The target is a bacterial protein with a MarR-type helix-turn-helix domain. Its binding site is mostly helical, combining an aromatic patch with a stretch of aliphatic side chains and several charged residues.

Target sequence: MKSSDWRVFVYLSHHQNSTLAPICEFYQMDKAILSRVVSKLAKLEYIEFLKADDKREKIITLSAKGKEIFFDANVCIRKYEKEILDILDEQDQEVLLKLLDYINEKI

The binder is a 117-residue nanobody, which starts as: QVQLAESGGGLVQPGGSLRLSCSASGGTSFFKISGWYRQAPGKQRELVASIKGGSSGKTNYADSVKGRFTISRDNVEKRVYLEMNNLKPEDTAVYYCNALRLFFLYWGQGTQVTVSS

All structures and binding outcomes here come from computation, and none is measured in an experiment. Numbering is sequential along each chain and follows no antibody scheme.

At the start, the binder's framework and CDR2 cover target Glu25, Phe26 and Gln28. CDR3 makes backbone hydrogen bonds to target Trp6, His14 and Glu81, while CDR1 reaches target Leu97. Each candidate is one edit to the template, meaning the best design so far, and only improvements carry forward.

G54L, in CDR2, is predicted to bind worse than the template. Binder Gly54 only grazes target Glu94, and with leucine there the model cannot place the binder reliably. A branched hydrophobic side chain may suit this polar edge poorly, or may restrict the loop.

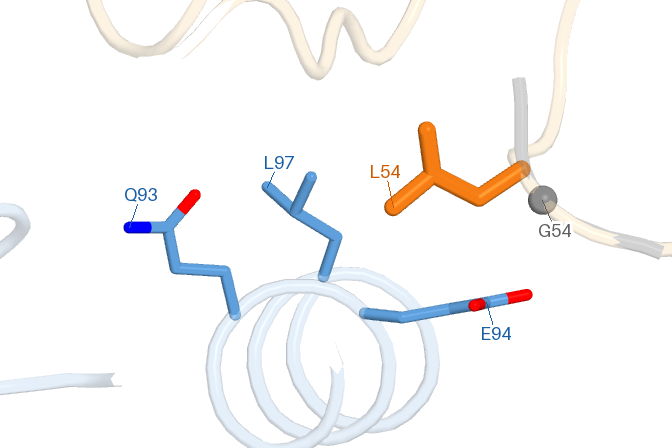
G54L laid onto the template's pose near target Gln93, Glu94 and Leu97, with the old side chain gray, the new one orange and target residues blue. These views use one predicted model apiece and draw its polar contacts as dashes; the description keeps to bonds found in a majority of the models.

Our model suggests that F104I, in CDR3, has little effect on recognition of the target. Binder Phe104 rests against target Asn74 and Arg78, with a backbone hydrogen bond to Glu81. Isoleucine loses that bond and lies against Arg78 and Glu81, while binder Phe103 trades packing at target Glu81 for Trp6. The aromatic ring appears dispensable, though the template keeps it.

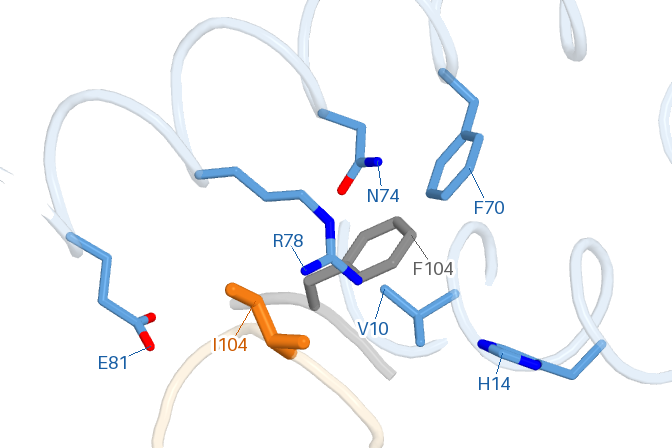
F104I among target His14, Asn74, Arg78 and Glu81.

With S34T in CDR1, the binder's predicted affinity falls. Binder Ser34 makes only marginal contact with target Phe26, and the threonine candidate has no dependable bound arrangement. The contacts do not explain why one extra methyl group matters.

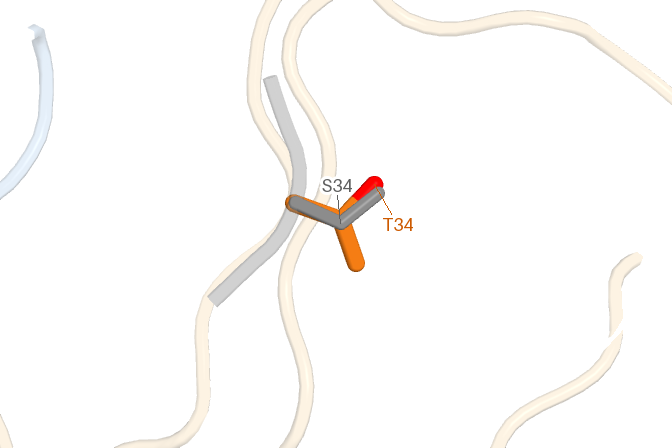
S34T laid onto the template's pose, with no target residue near enough to draw.

The edit F103L, in CDR3, loosens the binder's modelled hold on the target. Binder Phe103 sits against target Ile77 and Glu81, and its backbone hydrogen-bonds to Trp6 and Glu81. Leucine leaves the binding mode uncertain. It is still hydrophobic, but may lack the size and shape to seat this part of the loop.

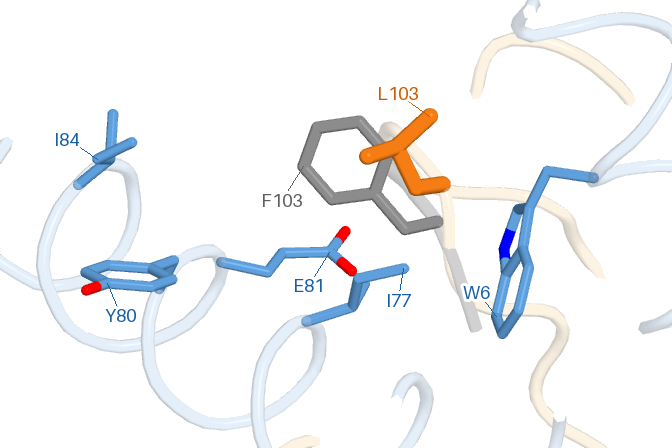
F103L with target Trp6, Ile77, Tyr80, Glu81 and Ile84.

For the binder carrying G35I in CDR1, predicted association is disfavored relative to the template. Binder Gly35 lies just within reach of target Phe26, and isoleucine yields no convincing complex. The absence of a side chain may be what leaves room for the target's ring.

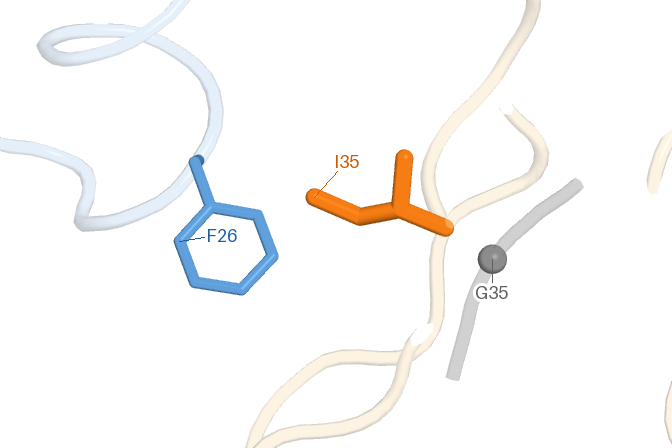
G35I beside target Phe26.

For I33W, also in CDR1, the computed call is worse. Binder Ile33 nestles against target Phe26 and Tyr27, whereas the tryptophan candidate cannot be positioned with confidence. An indole suits aromatic neighbors chemically, but is probably too large for this space.

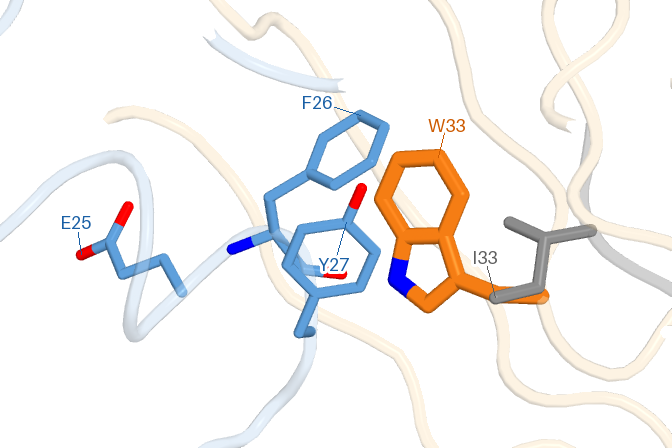
I33W next to target Glu25, Phe26 and Tyr27.

Our model suggests that N98D, at the base of CDR3, hinders recognition of the target. Binder Asn98 lies against target Phe26, and no reliable complex emerges with aspartate. Since the two side chains have nearly the same shape, the likely cost is a charge partly buried beside the ring.

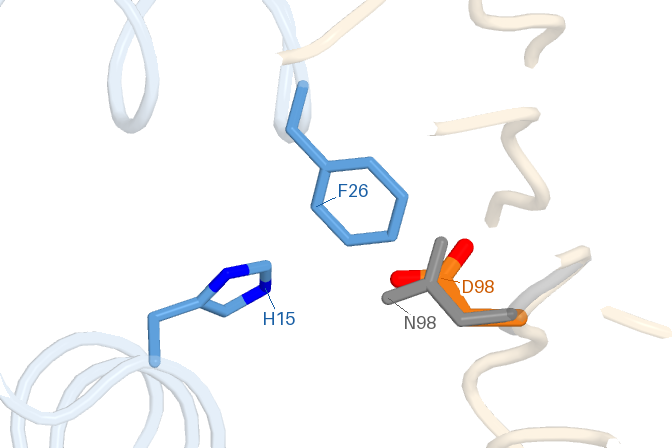
N98D laid onto the template's pose, by target His15 and Phe26.

When F104N modifies CDR3, predicted affinity rises sharply. Phenylalanine's packing against target Asn74 and Arg78 gives way to a hydrogen bond with Asn74, and the backbone bond to Glu81 survives. Binder Phe30 also gains contact with target Leu96, and binder Phe103 with target Ile84. A small amide seems to match these polar surroundings better than either phenylalanine or isoleucine. This candidate becomes the template.

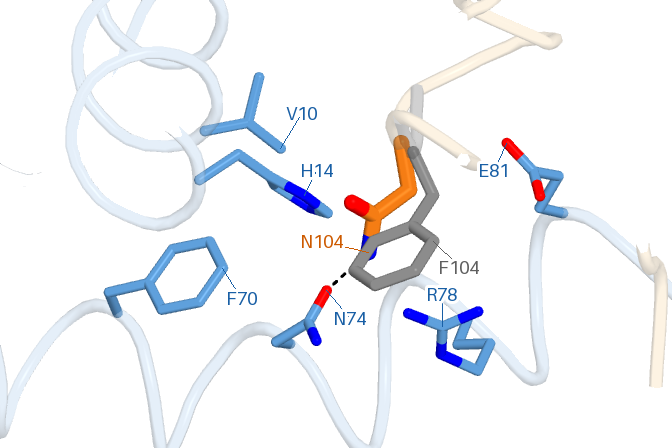
F104N among target His14, Asn74, Arg78 and Glu81.

The edit F31S, in CDR1, makes the expected hold on the target far looser. Binder Phe31 merely brushes target Leu97, yet serine leaves the binder without a trustworthy placement. So little contact cannot explain the loss, and the ring may instead support the loop's own structure.

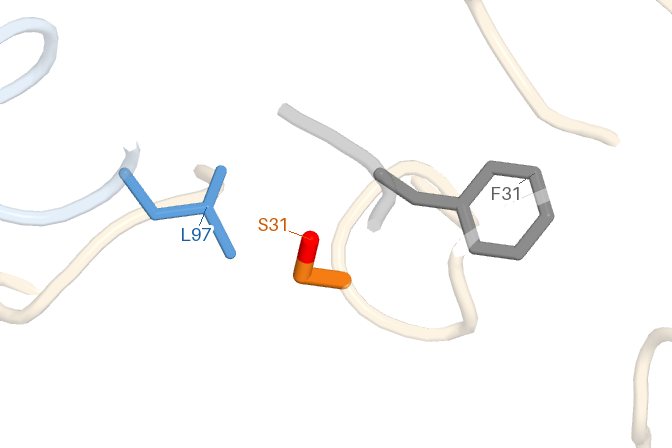
F31S laid onto the template's pose, near target Leu97.

With G54S in CDR2, modelled association is favored over that of the template. Binder Gly54 now skims target Leu97 and Asp101, whereas serine rests against Asp101 and hydrogen-bonds to it. Binder Leu105 also picks up target Tyr11. Unlike leucine at this position, serine offers a small donor to a carboxylate, which plausibly explains their different outcomes. The edit joins F104N in the template.

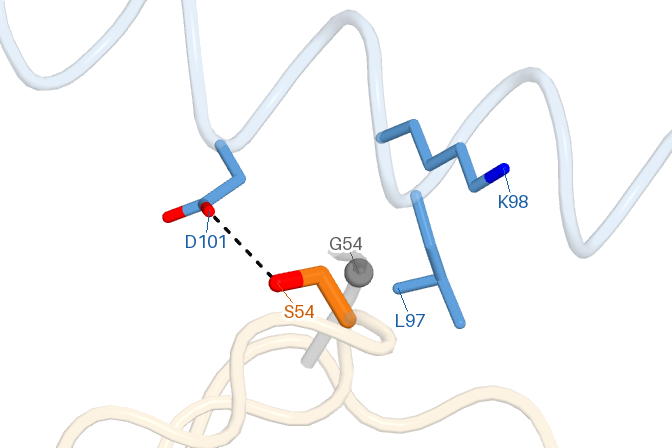
G54S with target Leu97, Lys98 and Asp101.

For K32Y, in CDR1, the computed call is no real difference. Binder Lys32 touches target Leu100 in this template. Tyrosine spreads across target Leu97, Leu100 and Asp101 and hydrogen-bonds to the backbone of that same Leu100. However, binder Lys52 loses its salt bridges to target Asp101 and Glu105. Gains and losses may cancel, and lysine stays.

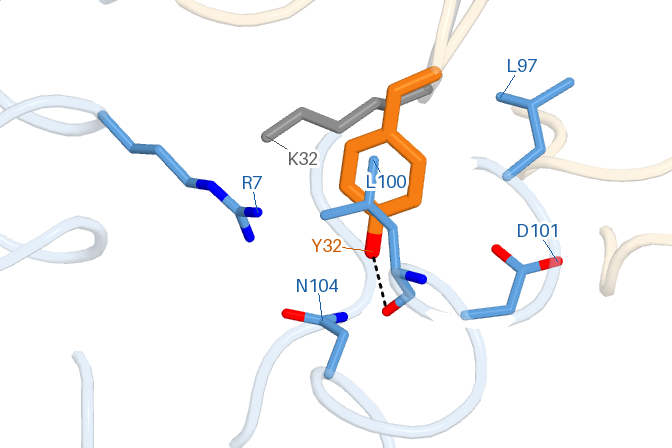
K32Y among target Arg7, Leu97, Leu100 and Asp101.

Our model suggests that F31L greatly hinders recognition of the target. Binder Phe31 has only its glancing contact with target Leu97, but the leucine candidate finds no well-defined binding mode. With both a polar and an aliphatic replacement faring badly, CDR1 may need the ring's particular shape.

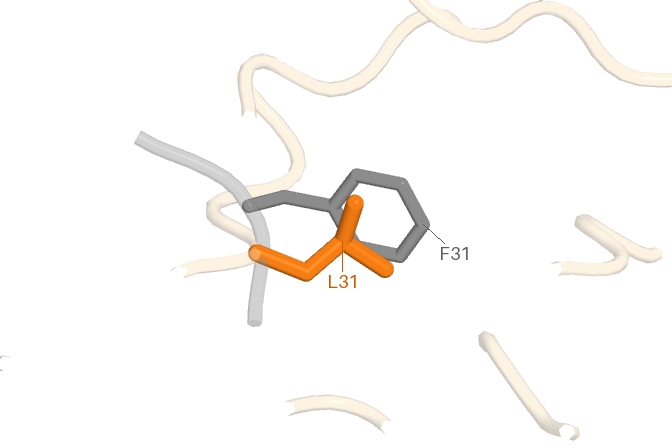
F31L, with no target residue close enough to show.

With F30Y in CDR1, predicted affinity falls steeply. Binder Phe30 lies in a largely hydrophobic patch formed by target Leu85, Gln93, Leu96 and Leu97, and tyrosine gives no credible docking. Its added hydroxyl may crowd the patch or be buried without a partner.

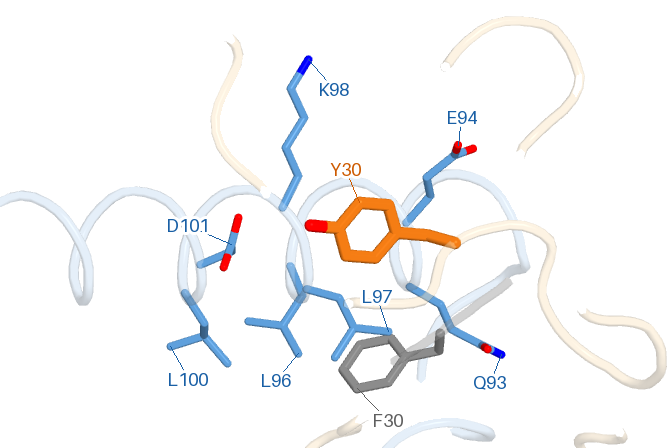
F30Y near target Gln93, Leu96, Leu97 and Leu100.

The edit L100E, in CDR3, tightens the binder's modelled hold. Binder Leu100 leans on target Arg7 and Tyr27. Glutamate keeps the Tyr27 contact and forms a salt bridge with Arg7, the likely source of the gain. Binder Lys32 meanwhile leaves target Leu100 and sits near Arg7, a pairing of like charges that the new carboxylate may soften. The edit is carried into the template.

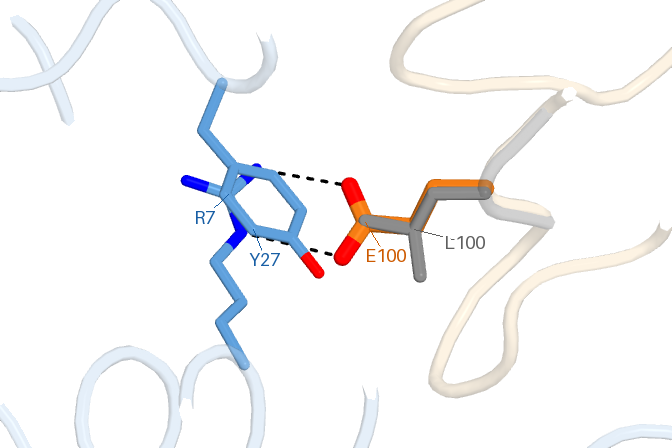
L100E beside target Arg7 and Tyr27.

For the binder carrying N98K in CDR3, predicted association is strongly disfavored. Where binder Asn98 fits against target Phe26, lysine leaves the complex poorly determined. Both charges have now fared worse here, which suggests that this spot prefers a compact, neutral side chain.

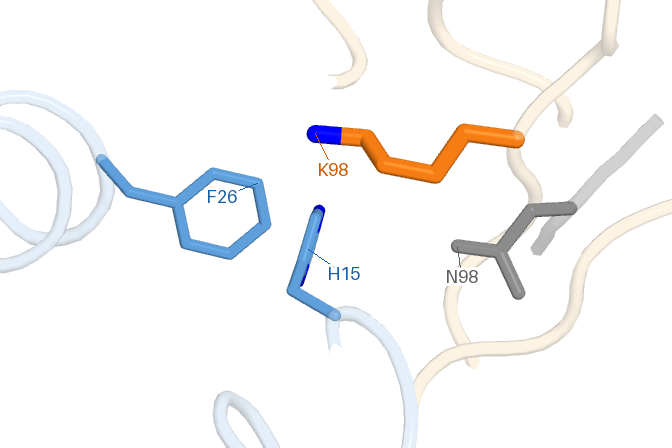
N98K by target His15 and Phe26.

For F103M, in CDR3, the computed call is far worse. Methionine preserves the backbone bonds to target Trp6 and Glu81 and the packing with Ile77 and Glu81, but loses Ile84. Binder Asn104 gives up its bond to target Asn74 and holds Glu81 by side chain instead of backbone, while binder Phe30 loses target Leu85. Taken with F103L, this suggests that the ring both fills its site and positions its neighbors.

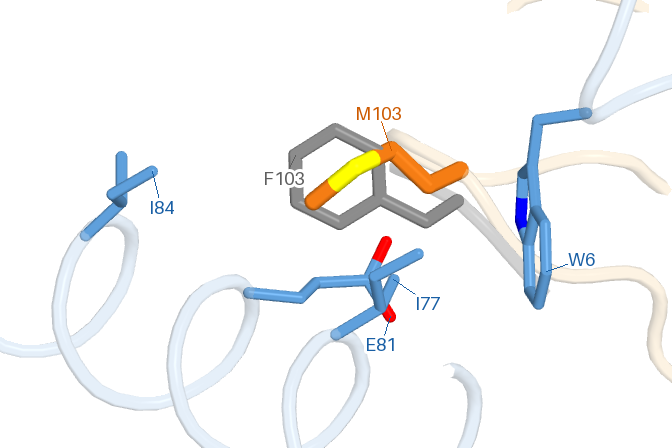
F103M with target Trp6, Ile77, Glu81 and Ile84.

Our model suggests that N104G, in CDR3, severely hinders recognition of the target. Glycine keeps the backbone bond to target Glu81 but has no side chain to offer Asn74. The binder shifts, its Ile33 leaving target Phe26 and Tyr27 and its Leu105 reaching target Phe70 and Asn74. The amide probably helps hold the loop in register, so the benefit of F104N seems to go beyond removing bulk.

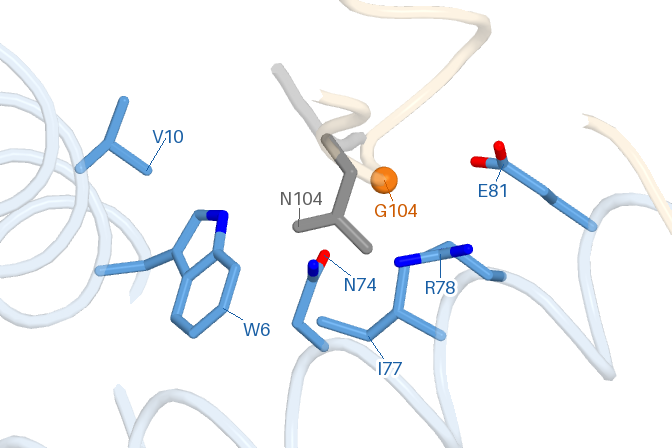
N104G among target Asn74, Ile77, Arg78 and Glu81.

When G35L modifies CDR1, predicted affinity drops a long way. Leucine does pack against target Phe26, which glycine hardly reaches. But binder Ile33 loses target Phe26 and Tyr27, and binder Tyr37 loses its hydrogen bond to target Tyr11. New contacts at binder Lys32 and Ser54 do not compensate. As with isoleucine, bulk here appears to obstruct the fit around the aromatic patch.

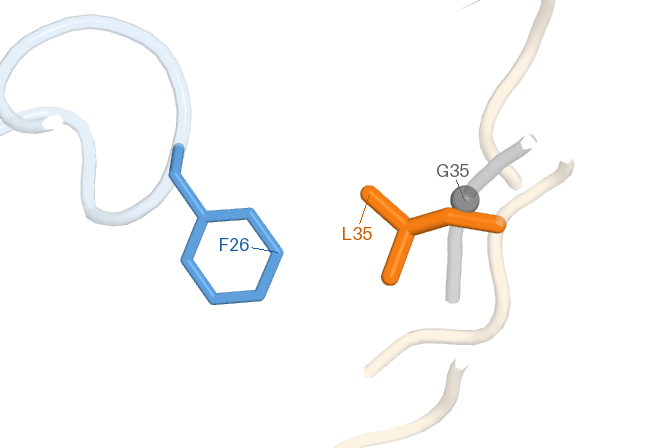
G35L beside target Phe26.

The edit Y106F, at the end of CDR3, leaves the expected hold neither tighter nor looser. Binder Tyr106 hydrogen-bonds to target Glu81, while phenylalanine only lightly meets target His14, Arg78 and Glu81. The bond seems to add little, perhaps because the CDR3 backbone already engages that carboxylate. The template retains tyrosine.

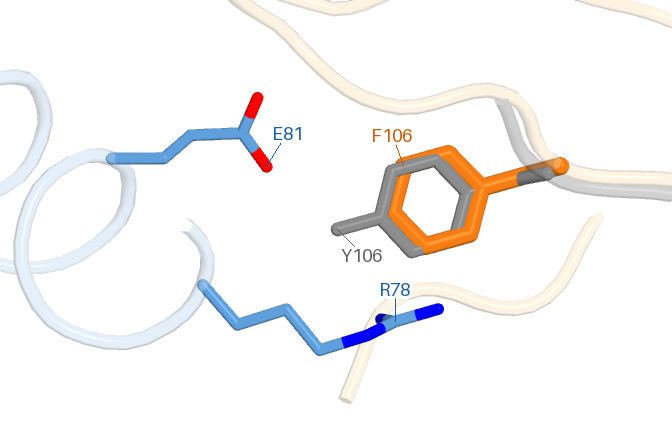
Y106F near target Arg78 and Glu81.

The best design overall carries G54S, L100E and F104N. Its interface is modelled with confidence, and it is predicted to bind far better than the starting nanobody.

Final sequence: QVQLAESGGGLVQPGGSLRLSCSASGGTSFFKISGWYRQAPGKQRELVASIKGSSSGKTNYADSVKGRFTISRDNVEKRVYLEMNNLKPEDTAVYYCNAERLFNLYWGQGTQVTVSS

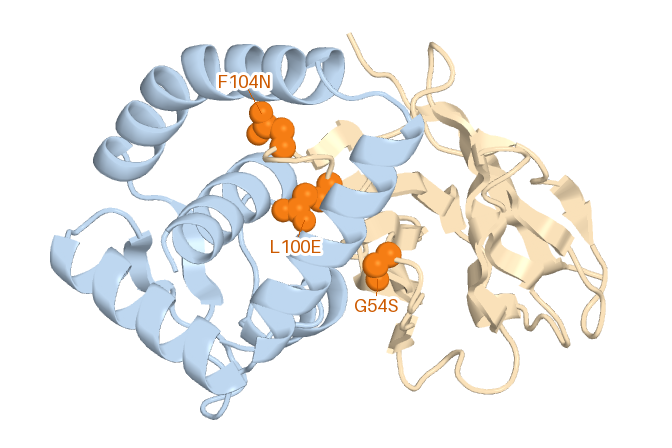
The whole final complex, with the target pale blue, the binder pale orange and the side chains from G54S, L100E and F104N as orange spheres.

The predictions favor a binder that covers this target's hydrophobic patches closely and meets the polar residues around them with matching groups. The backbone of binder positions 102 to 104 grips target Glu81. Phenylalanine is preferred at binder position 103, against target Ile77 and Ile84, and at position 30, against target Leu85, Leu96 and Leu97. Binder Ile33, Tyr37, Leu47, Ser50, Asn98 and Leu105 surround target Phe26, although of these only 33 and 98 are probed by edits.

The modelled gains come from a neutral amide at binder position 104 for target Asn74, a small hydroxyl at 54 for target Asp101, and a carboxylate at 100 for target Arg7. Tyrosine at binder position 32 and phenylalanine at 106 are tolerated without benefit.

On the binder, the predictions argue against extra bulk at 33, 34 and 35, either charge at 98, a hydroxyl on the ring at 30, leucine at 54, leucine or methionine at 103, and glycine at 104. They also favor keeping binder Phe31, despite how little of the target it touches.